The target is the NTF2-related export protein-like protein from Cecidomyiini.

Target sequence: MSAELRFELTESTKTAEEFIQLYYQSVDHKRHQISRLYMDNAIAAWNGNGINGKENIQEFFQGLPATEHTASVCDVQPIIDEATSNQKTLLILVSGSLRVLNNPLKQFQQTFVISAQDDKWKIVRDCFRIQDSLCPQFKRTAHFK

Starting binder sequence: MKVTYNKLKAFLTMFKYFYYDRLPKKLKKKFLYNFRRAKNLSEEEKKKVYEEFKKIIKELEEN

Here is the predicted structure of the unmutated complex.
């Protein structure tokens, strides 16, 4: 394995870890500025809600009550340049826990596609899912519970 | 304040994940009716729905 590959993987990991720390700090404590982390035409999905555009994404998050995200696992992969033209692009997978107000913790998974633009990393795609058995209400057909 | 569709949808989705199962059946039906129709609610209806379920959260957390 080449020293160049090890360096690239190490740098991508550092970038991803710094980005997710900034992201969750922003969504939990600086939500009115979260649009700055998104590309103008970013697309997000939040538990089945599709949101187009950084301003709409910020407005969506402003509708949520207080959240506390704790990332536990972060996996990163550079995306091959063939699919991304000339922009450096990372795929980031996060697993962690979410607290909303005084409720018990729930597990979540979040996938980011981030690209470098003007010396800043910004989200191109975002998919967030609470991992609670795919929400039991969608699996059940019974009226008797 | 203005309750936009984006804000209402975020709030109701959160409510479904954290509070819906604790509702009595009558309120579960009312919640689902508004959840499915959220896009079609008027500005005044969105505000009313938001405030109603926000009050329900407060009541559930007090008892």
């Amino acid at each position: 394995m080449s020293a160049e590959l090890r360096f690239e993987l190490t740098e991508s990991t550092k970038t991803a870890e710094e980005f997710i720390q900034l992201y969750y700090q922003s969504v939990d404590h600086k939500r009115h500025q979260i649009s700055r982390l998104y590309m103008d035409n970013a697309i997000a999905a939040w538990n089945g809600n599709g949101i187009n555009g950084k301003e709409n994404i910020q407005e969506f998050f402003q509708g949520l009550p207080a959240t506390e995200h704790t990332a536990s696992v972060c996996d990163v992969q550079p995306i091959i340049d063939e699919a991304t033209s000339n922009q450096k692009t990372l795929l980031i997978l996060v697993s962690g826990s979410l607290r909303v107000l005084n409720n018990p913790l729930k597990q979540f998974q979040q996938t980011f596609v981030i690209s470098a633009q003007d010396d800043k990393w910004k989200i191109v795609r975002d998919c967030f899912r609470i991992q609670d058995s795919l929400c039991p209400q969608f699996k059940r057909t019974a009226h008797f519970k | 304040m203005k309750v936009t569709y984006n804000k209402l949808k975020a709030f109701l989705t959160m409510f479904k994940y954290f509070y819906y199962d604790r509702l009595p059946k009558k309120l579960k039906k009312k919640f689902l009716y508004n959840f499915r129709r959220a896009k079609n609610l008027s500005e005044e209806e969105k505000k009313k729905v938001y405030e109603e379920f926000k009050k329900i959260i407060k009541e559930l957390e007090e008892n």

All structures and binding outcomes here are computational predictions, not laboratory measurements.

## Variant 1: A10→G + K16→Q

Both edits fall in the binder's first helix, where A10 rests against target F60, G63 and L64, and K16 has no lasting contact with the target. The pair is predicted to be harmless but no improvement, so the starting design remains the current lead.

G10 only grazes that patch, and Q16 stays unengaged. Other contacts rearrange: binder K9 gains a hydrogen bond to the backbone of target G50, for example, while binder T13 loses its bond to target N49. The gains may offset the losses.

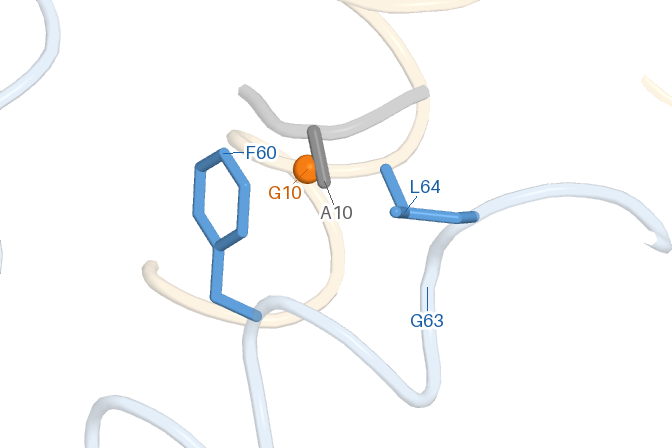
Binder edit A10→G beside target F60, G63 and L64, with the old side chain in gray, the new one in orange and target residues in blue. Here and below, any dashes link polar atoms that lie close in one sampled model; the text goes by what most predictions agree on, which may be fewer bonds.

## Variant 2: T4→N

Binder T4, in the loop before helix 1, lies against target E59. With asparagine there, the design underperforms badly in silico, and the edit is dropped.

N4 hydrogen-bonds to E59, while binder K7 loses contact with that same glutamate. Poorer packing around E59 may outweigh the new bond, though this hardly explains so large a decline.

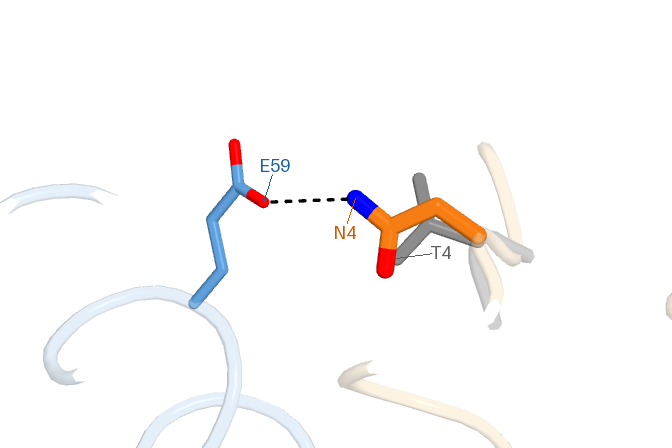
Binder edit T4→N beside target E59.

## Variant 3: R22→Q

Binder R22, in helix 1, forms a hydrogen bond with target N103. Glutamine makes the modelled interaction much weaker, so arginine stays.

Q22 still bonds to N103. The losses appear at the other end of the helix, where binder N6 lets go of target E59 and binder K7 leaves target G63. Arginine's length or charge may help seat the whole helix.

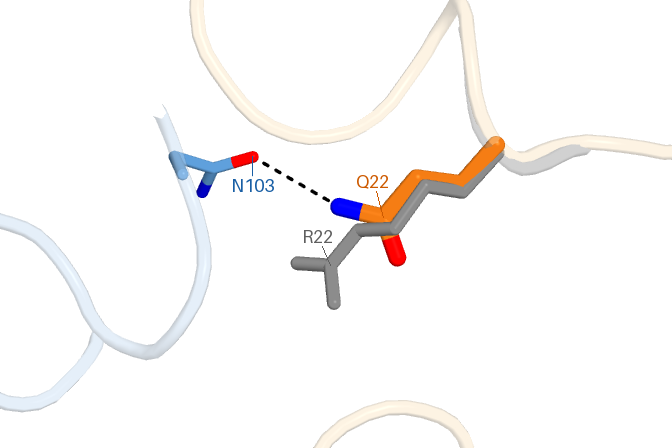
Binder edit R22→Q beside target N103, with the old binder superimposed on the new pose.

## Variant 4: Y19→R

Binder Y19, in helix 1, both leans on target N103 and hydrogen-bonds to it. Arginine is predicted to be very harmful and is not kept.

The variant cannot be placed reliably on the target, so there are no new contacts to read. Possibly a flexible, charged chain cannot replace the flat surface of the tyrosine ring.

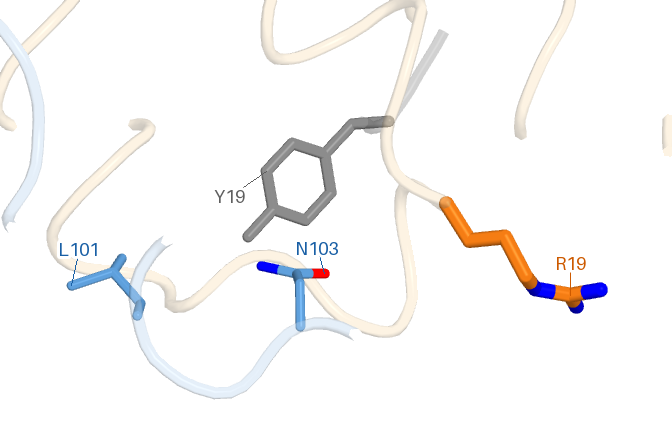
Binder edit Y19→R with target L101 and N103.

## Variant 5: F18→Y

Binder F18, in helix 1, nestles among target V100, N103, K106 and I130. Adding a hydroxyl leaves the modelled interaction essentially unchanged, and the current lead keeps phenylalanine.

Y18 holds the same partners except I130, while binder M14 picks up target W46 and L64. The site appears to accept either aromatic ring, with no benefit from the hydroxyl.

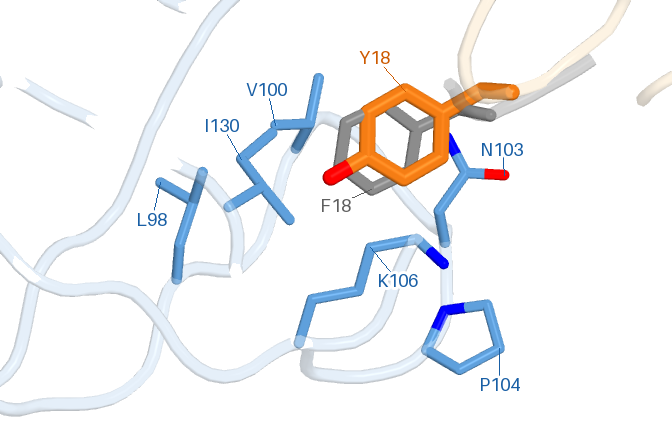
Binder edit F18→Y among target L98, V100, N103, P104, K106 and I130.

## Variant 6: L32→E

Binder L32 sits in helix 2 and makes no consistent contact with the target. The glutamate variant outperforms the starting design in silico and becomes the current lead.

E32 lies against target F144, near the target's C-terminus, without a new salt bridge or hydrogen bond. That contact may contribute, or a polar residue may simply suit this position. The contacts do not settle the cause.

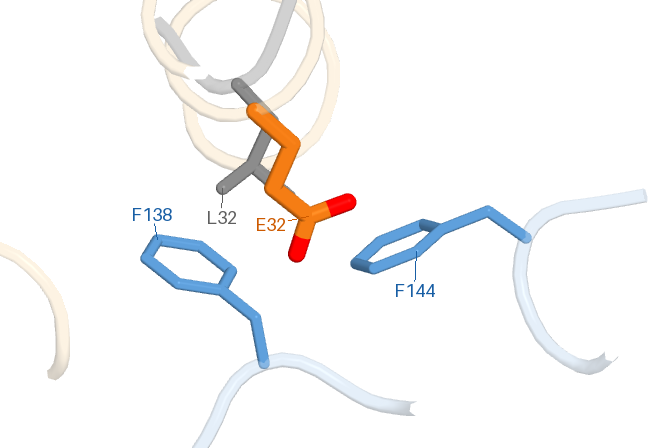
Binder edit L32→E with target F138 and F144.

## Variant 7: M14→F

Binder M14, midway along helix 1, touches target P65 and V100. Phenylalanine is predicted to be helpful and joins E32 in the current lead.

F14 keeps those partners and adds target W46 and L64. The binder shifts, bringing its F18 against target L98, its Y19 against target V100 and its A10 against target N49, while its T4 and N6 lose hydrogen bonds to target E59. The broad, rigid ring probably fills this hydrophobic patch better than methionine, enough to outweigh the lost polar contacts.

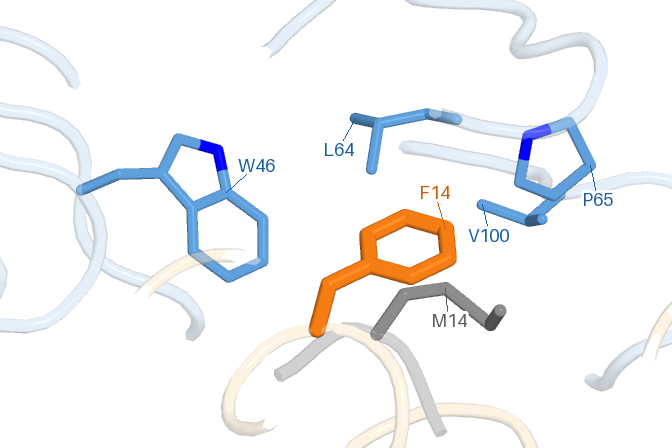
Binder edit M14→F among target W46, L64, P65 and V100.

## Variant 8: F14→D

Aspartate replaces the binder ring that now spans target W46, L64, P65 and V100. The modelled interaction gets far weaker, and F14 is retained.

No dependable bound arrangement emerges. The likely reason is that aspartate is too short to cover the patch and brings a charge that is costly to bury among nonpolar side chains.

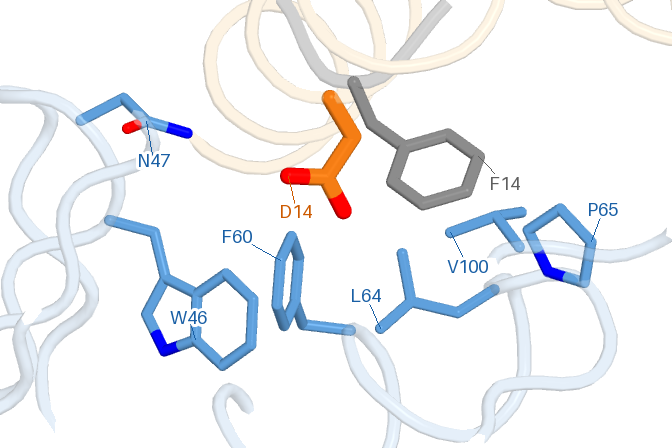
Binder edit F14→D with target W46, N47, F60, L64, P65 and V100.

## Variant 9: T13→S

Binder T13, in helix 1, sits against target W46 and hydrogen-bonds to target N49. Serine performs on a par with the current lead in silico and is not adopted.

S13 preserves both interactions, suggesting that threonine's methyl group is dispensable. Elsewhere, binder M1 reaches target E59 and binder F18 reaches W46, while binder A10 leaves N49.

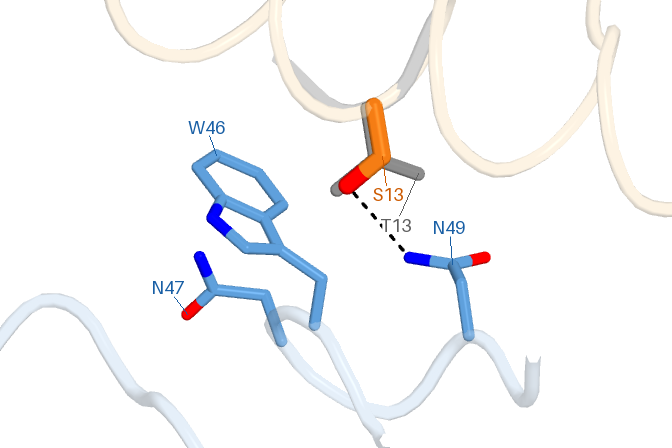
Binder edit T13→S beside target W46, N47 and N49.

## Variant 10: R22→T

This edit puts a short, branched residue in place of binder R22, the hydrogen-bond partner of target N103. The variant underperforms in silico and is set aside.

T22 has no stable contact with the target. The missing bond cannot be the whole explanation, since glutamine keeps it and fares worse still. Both results fit a preference for arginine's reach or positive charge.

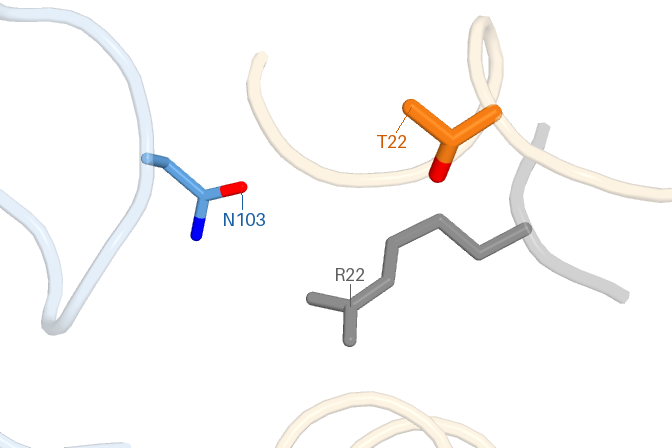
Binder edit R22→T with target N103.

## Variant 11: E61→R

Binder E61, in helix 3, contacts target L101 and hydrogen-bonds to target N102. Reversing its charge is predicted to be strongly harmful, so glutamate stays.

R61 merely brushes target P65. Binder R22 gains a bond to the backbone of N102, but binder Y19 loses its hold on target V100 and N103. E61 may therefore support helix 1's contacts with this target loop as well as making its own.

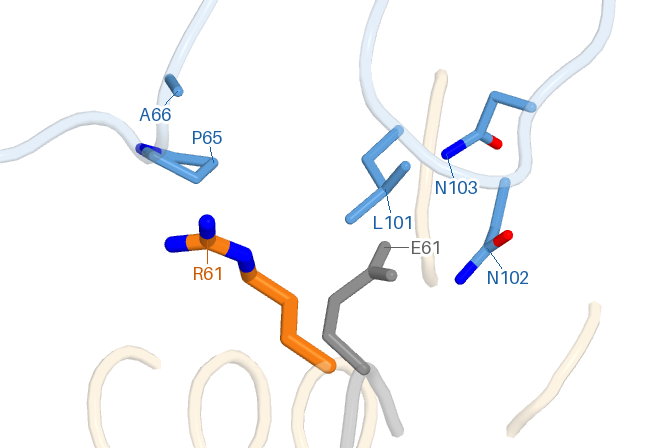
Binder edit E61→R with target P65, A66, L101, N102 and N103.

## Variant 12: F14→Y + Y19→I

Binder F14 covers target W46, L64, P65 and V100, while binder Y19 touches target V100 and N103 and hydrogen-bonds to the latter. Together the edits weaken the modelled interaction, and neither is carried forward.

Y14 bonds to N103 but gives up W46 and L64, and I19 scarcely reaches N103. The binder moves, gaining hydrogen bonds to target E59 and N56 while its F18 leaves target L98 and its I57 leaves P65. Trading hydrophobic packing for polar contacts looks unfavorable, but neither edit can be blamed alone.

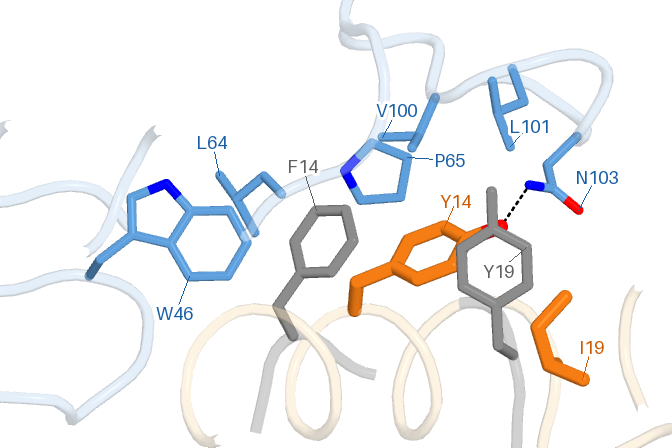
Binder edits F14→Y + Y19→I among target W46, L64, P65, V100, L101 and N103.

## Variant 13: F18→G

Glycine removes the side chain of binder F18, which in the current lead meets target L98, V100, N103, K106 and I130. This variant falls far behind in silico and is discarded.

The prediction yields no trustworthy placement of the binder. Losing the ring probably leaves a gap in the interface, and glycine may also loosen the helix. Given that tyrosine is tolerated, the site seems to want aromatic bulk.

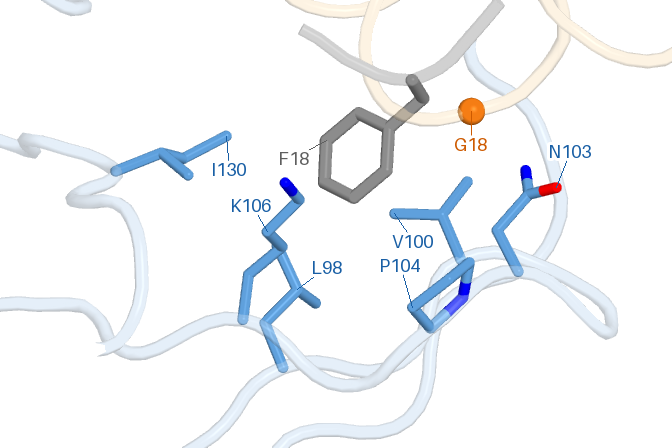
Binder edit F18→G with target L98, V100, N103, P104, K106 and I130.

## Variant 14: N6→G + K7→F

Early in helix 1, binder N6 only skims target G50, and binder K7 forms a salt bridge with target E59. The modelled interaction gets stronger, and both edits enter the current lead.

F7 lies across target E59 and F60, while G6 lightly brushes target N49, G50 and I51. Binder M1, K9 and F11 gain contacts with target E59, N49 and L64, respectively, although other contacts lapse, including binder E61's bond to target N102. The ring plausibly extends the hydrophobic interface, and glycine may allow a closer approach, but their contributions cannot be separated.

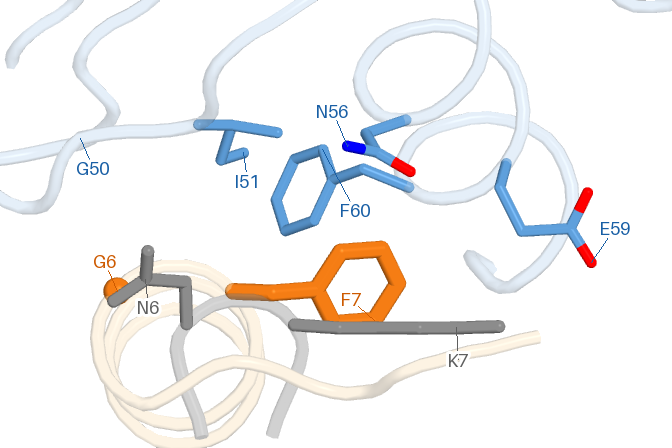
Binder edits N6→G + K7→F beside target G50, I51, N56, E59 and F60.

## Variant 15: T13→V

Binder T13 now rests on target W46 and N47, without its earlier hydrogen bond to target N49. Valine is predicted to be harmless, with no gain, so threonine remains.

V13 keeps the same partners, although binder Y17 loses its contact with W46 and its bond to N47. With serine also tolerated, small size seems to matter more here than polarity.

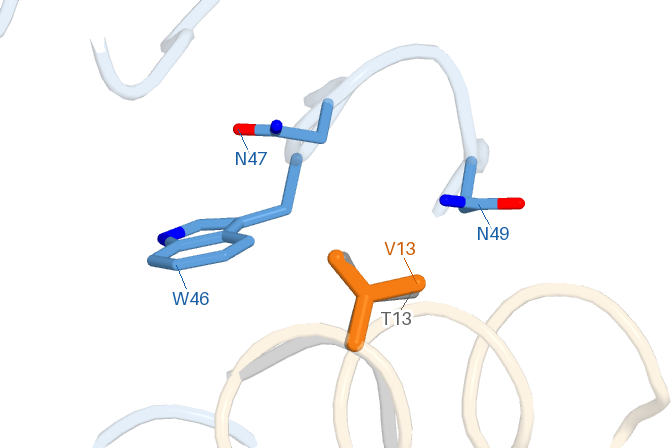
Binder edit T13→V beside target W46, N47 and N49.

## Variant 16: E32→Y

In the current lead, binder E32 in helix 2 no longer touches the target consistently. Tyrosine makes no appreciable difference in silico and is not taken up.

Y32 finds no lasting partner either. This suggests that the current lead does not depend on a contact from this position to target F144.

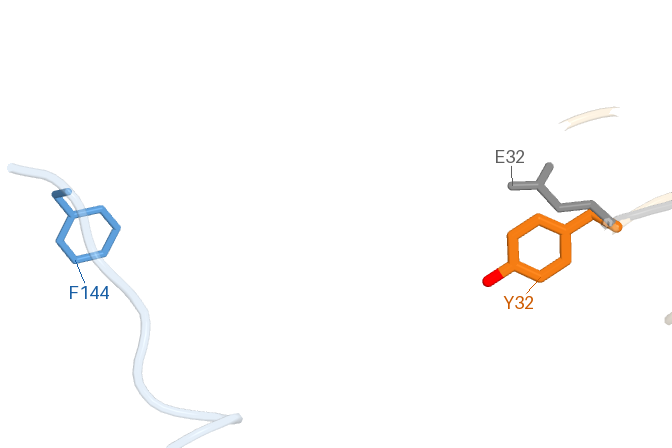
Binder edit E32→Y with target F144.

## Variant 17: Y17→H

Binder Y17, in helix 1, lies against target W46, I130 and D132, with hydrogen bonds to target N47 and D132. The modelled interaction holds about level with histidine, and the current lead is unchanged.

H17 keeps the N47 bond and the I130 contact, loses W46 and D132, and adds a backbone hydrogen bond with target K106. A smaller polar ring apparently does enough of the same job.

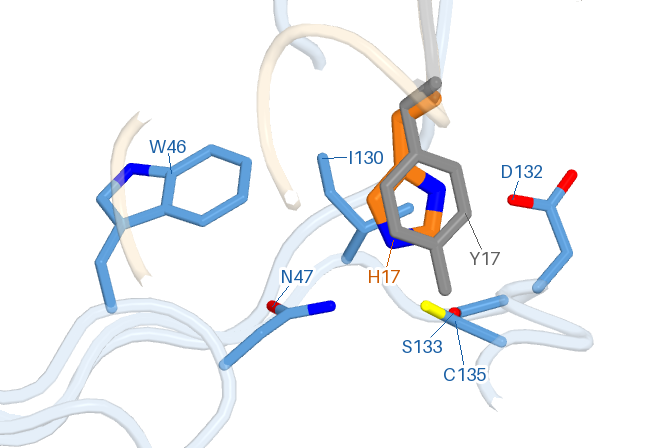
Binder edit Y17→H among target W46, N47, I130, D132, S133 and C135.

## Variant 18: Y20→L + E32→I

Neither binder Y20 in helix 1 nor binder E32 in helix 2 has a regular partner on the target. The paired edits are predicted to be neutral and are not kept.

L20 and I32 also stay out of the interface, which probably explains the tolerance.

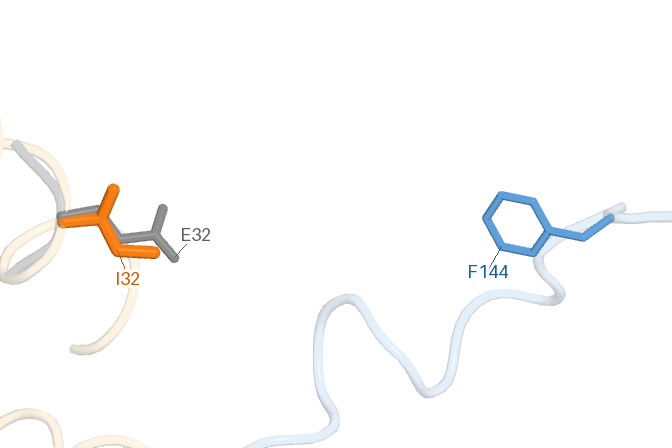
Binder edit E32→I with target F144.

## The final design and what the target favors

The best design is variant 14, which carries N6→G + K7→F + M14→F + L32→E. It far outperforms the starting binder in silico, and its interface is predicted with confidence.

Final binder sequence: MKVTYGFLKAFLTFFKYFYYDRLPKKLKKKFEYNFRRAKNLSEEEKKKVYEEFKKIIKELEEN

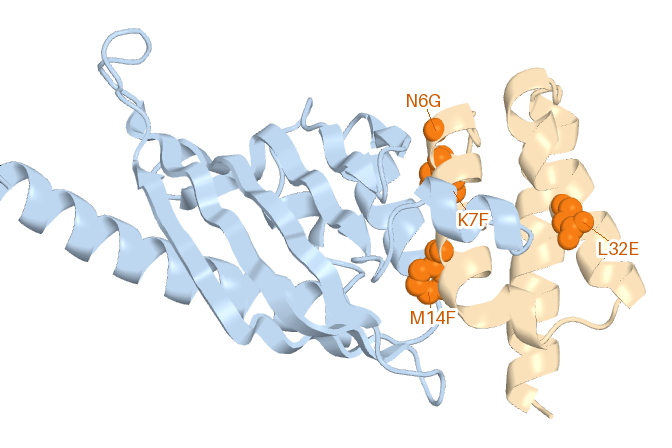
The whole final complex, with the target in pale blue, the binder in pale orange and the side chains that differ from the start as orange spheres.

The predictions favor a binder helix with an aromatic face. At its center, phenylalanine at position 14 covers target W46, L64, P65 and V100, and phenylalanine or tyrosine at 18 fills the site around target V100, N103 and K106. Binder F7, favored together with G6, extends this face to target E59 and F60.

Around that core, the modelled interface favors side chains that combine packing with hydrogen bonding: tyrosine or histidine at binder position 17, facing target N47 and I130, and tyrosine at 19, facing target N103. Binder R22 and E61 are worth preserving beside the target's L101–N103 loop. Small residues suit binder positions 10 and 13, while 16, 20 and, in the final design, 32 tolerate the replacements tried.

The predictions argue against aspartate at binder position 14, removing the ring at 18, arginine at 19 or 61, shorter neutral residues at 22, and asparagine at 4. They also caution against giving up packing for an extra hydrogen bond: this target appears to reward coverage of its hydrophobic surface, provided the contacts around its N103 stay intact.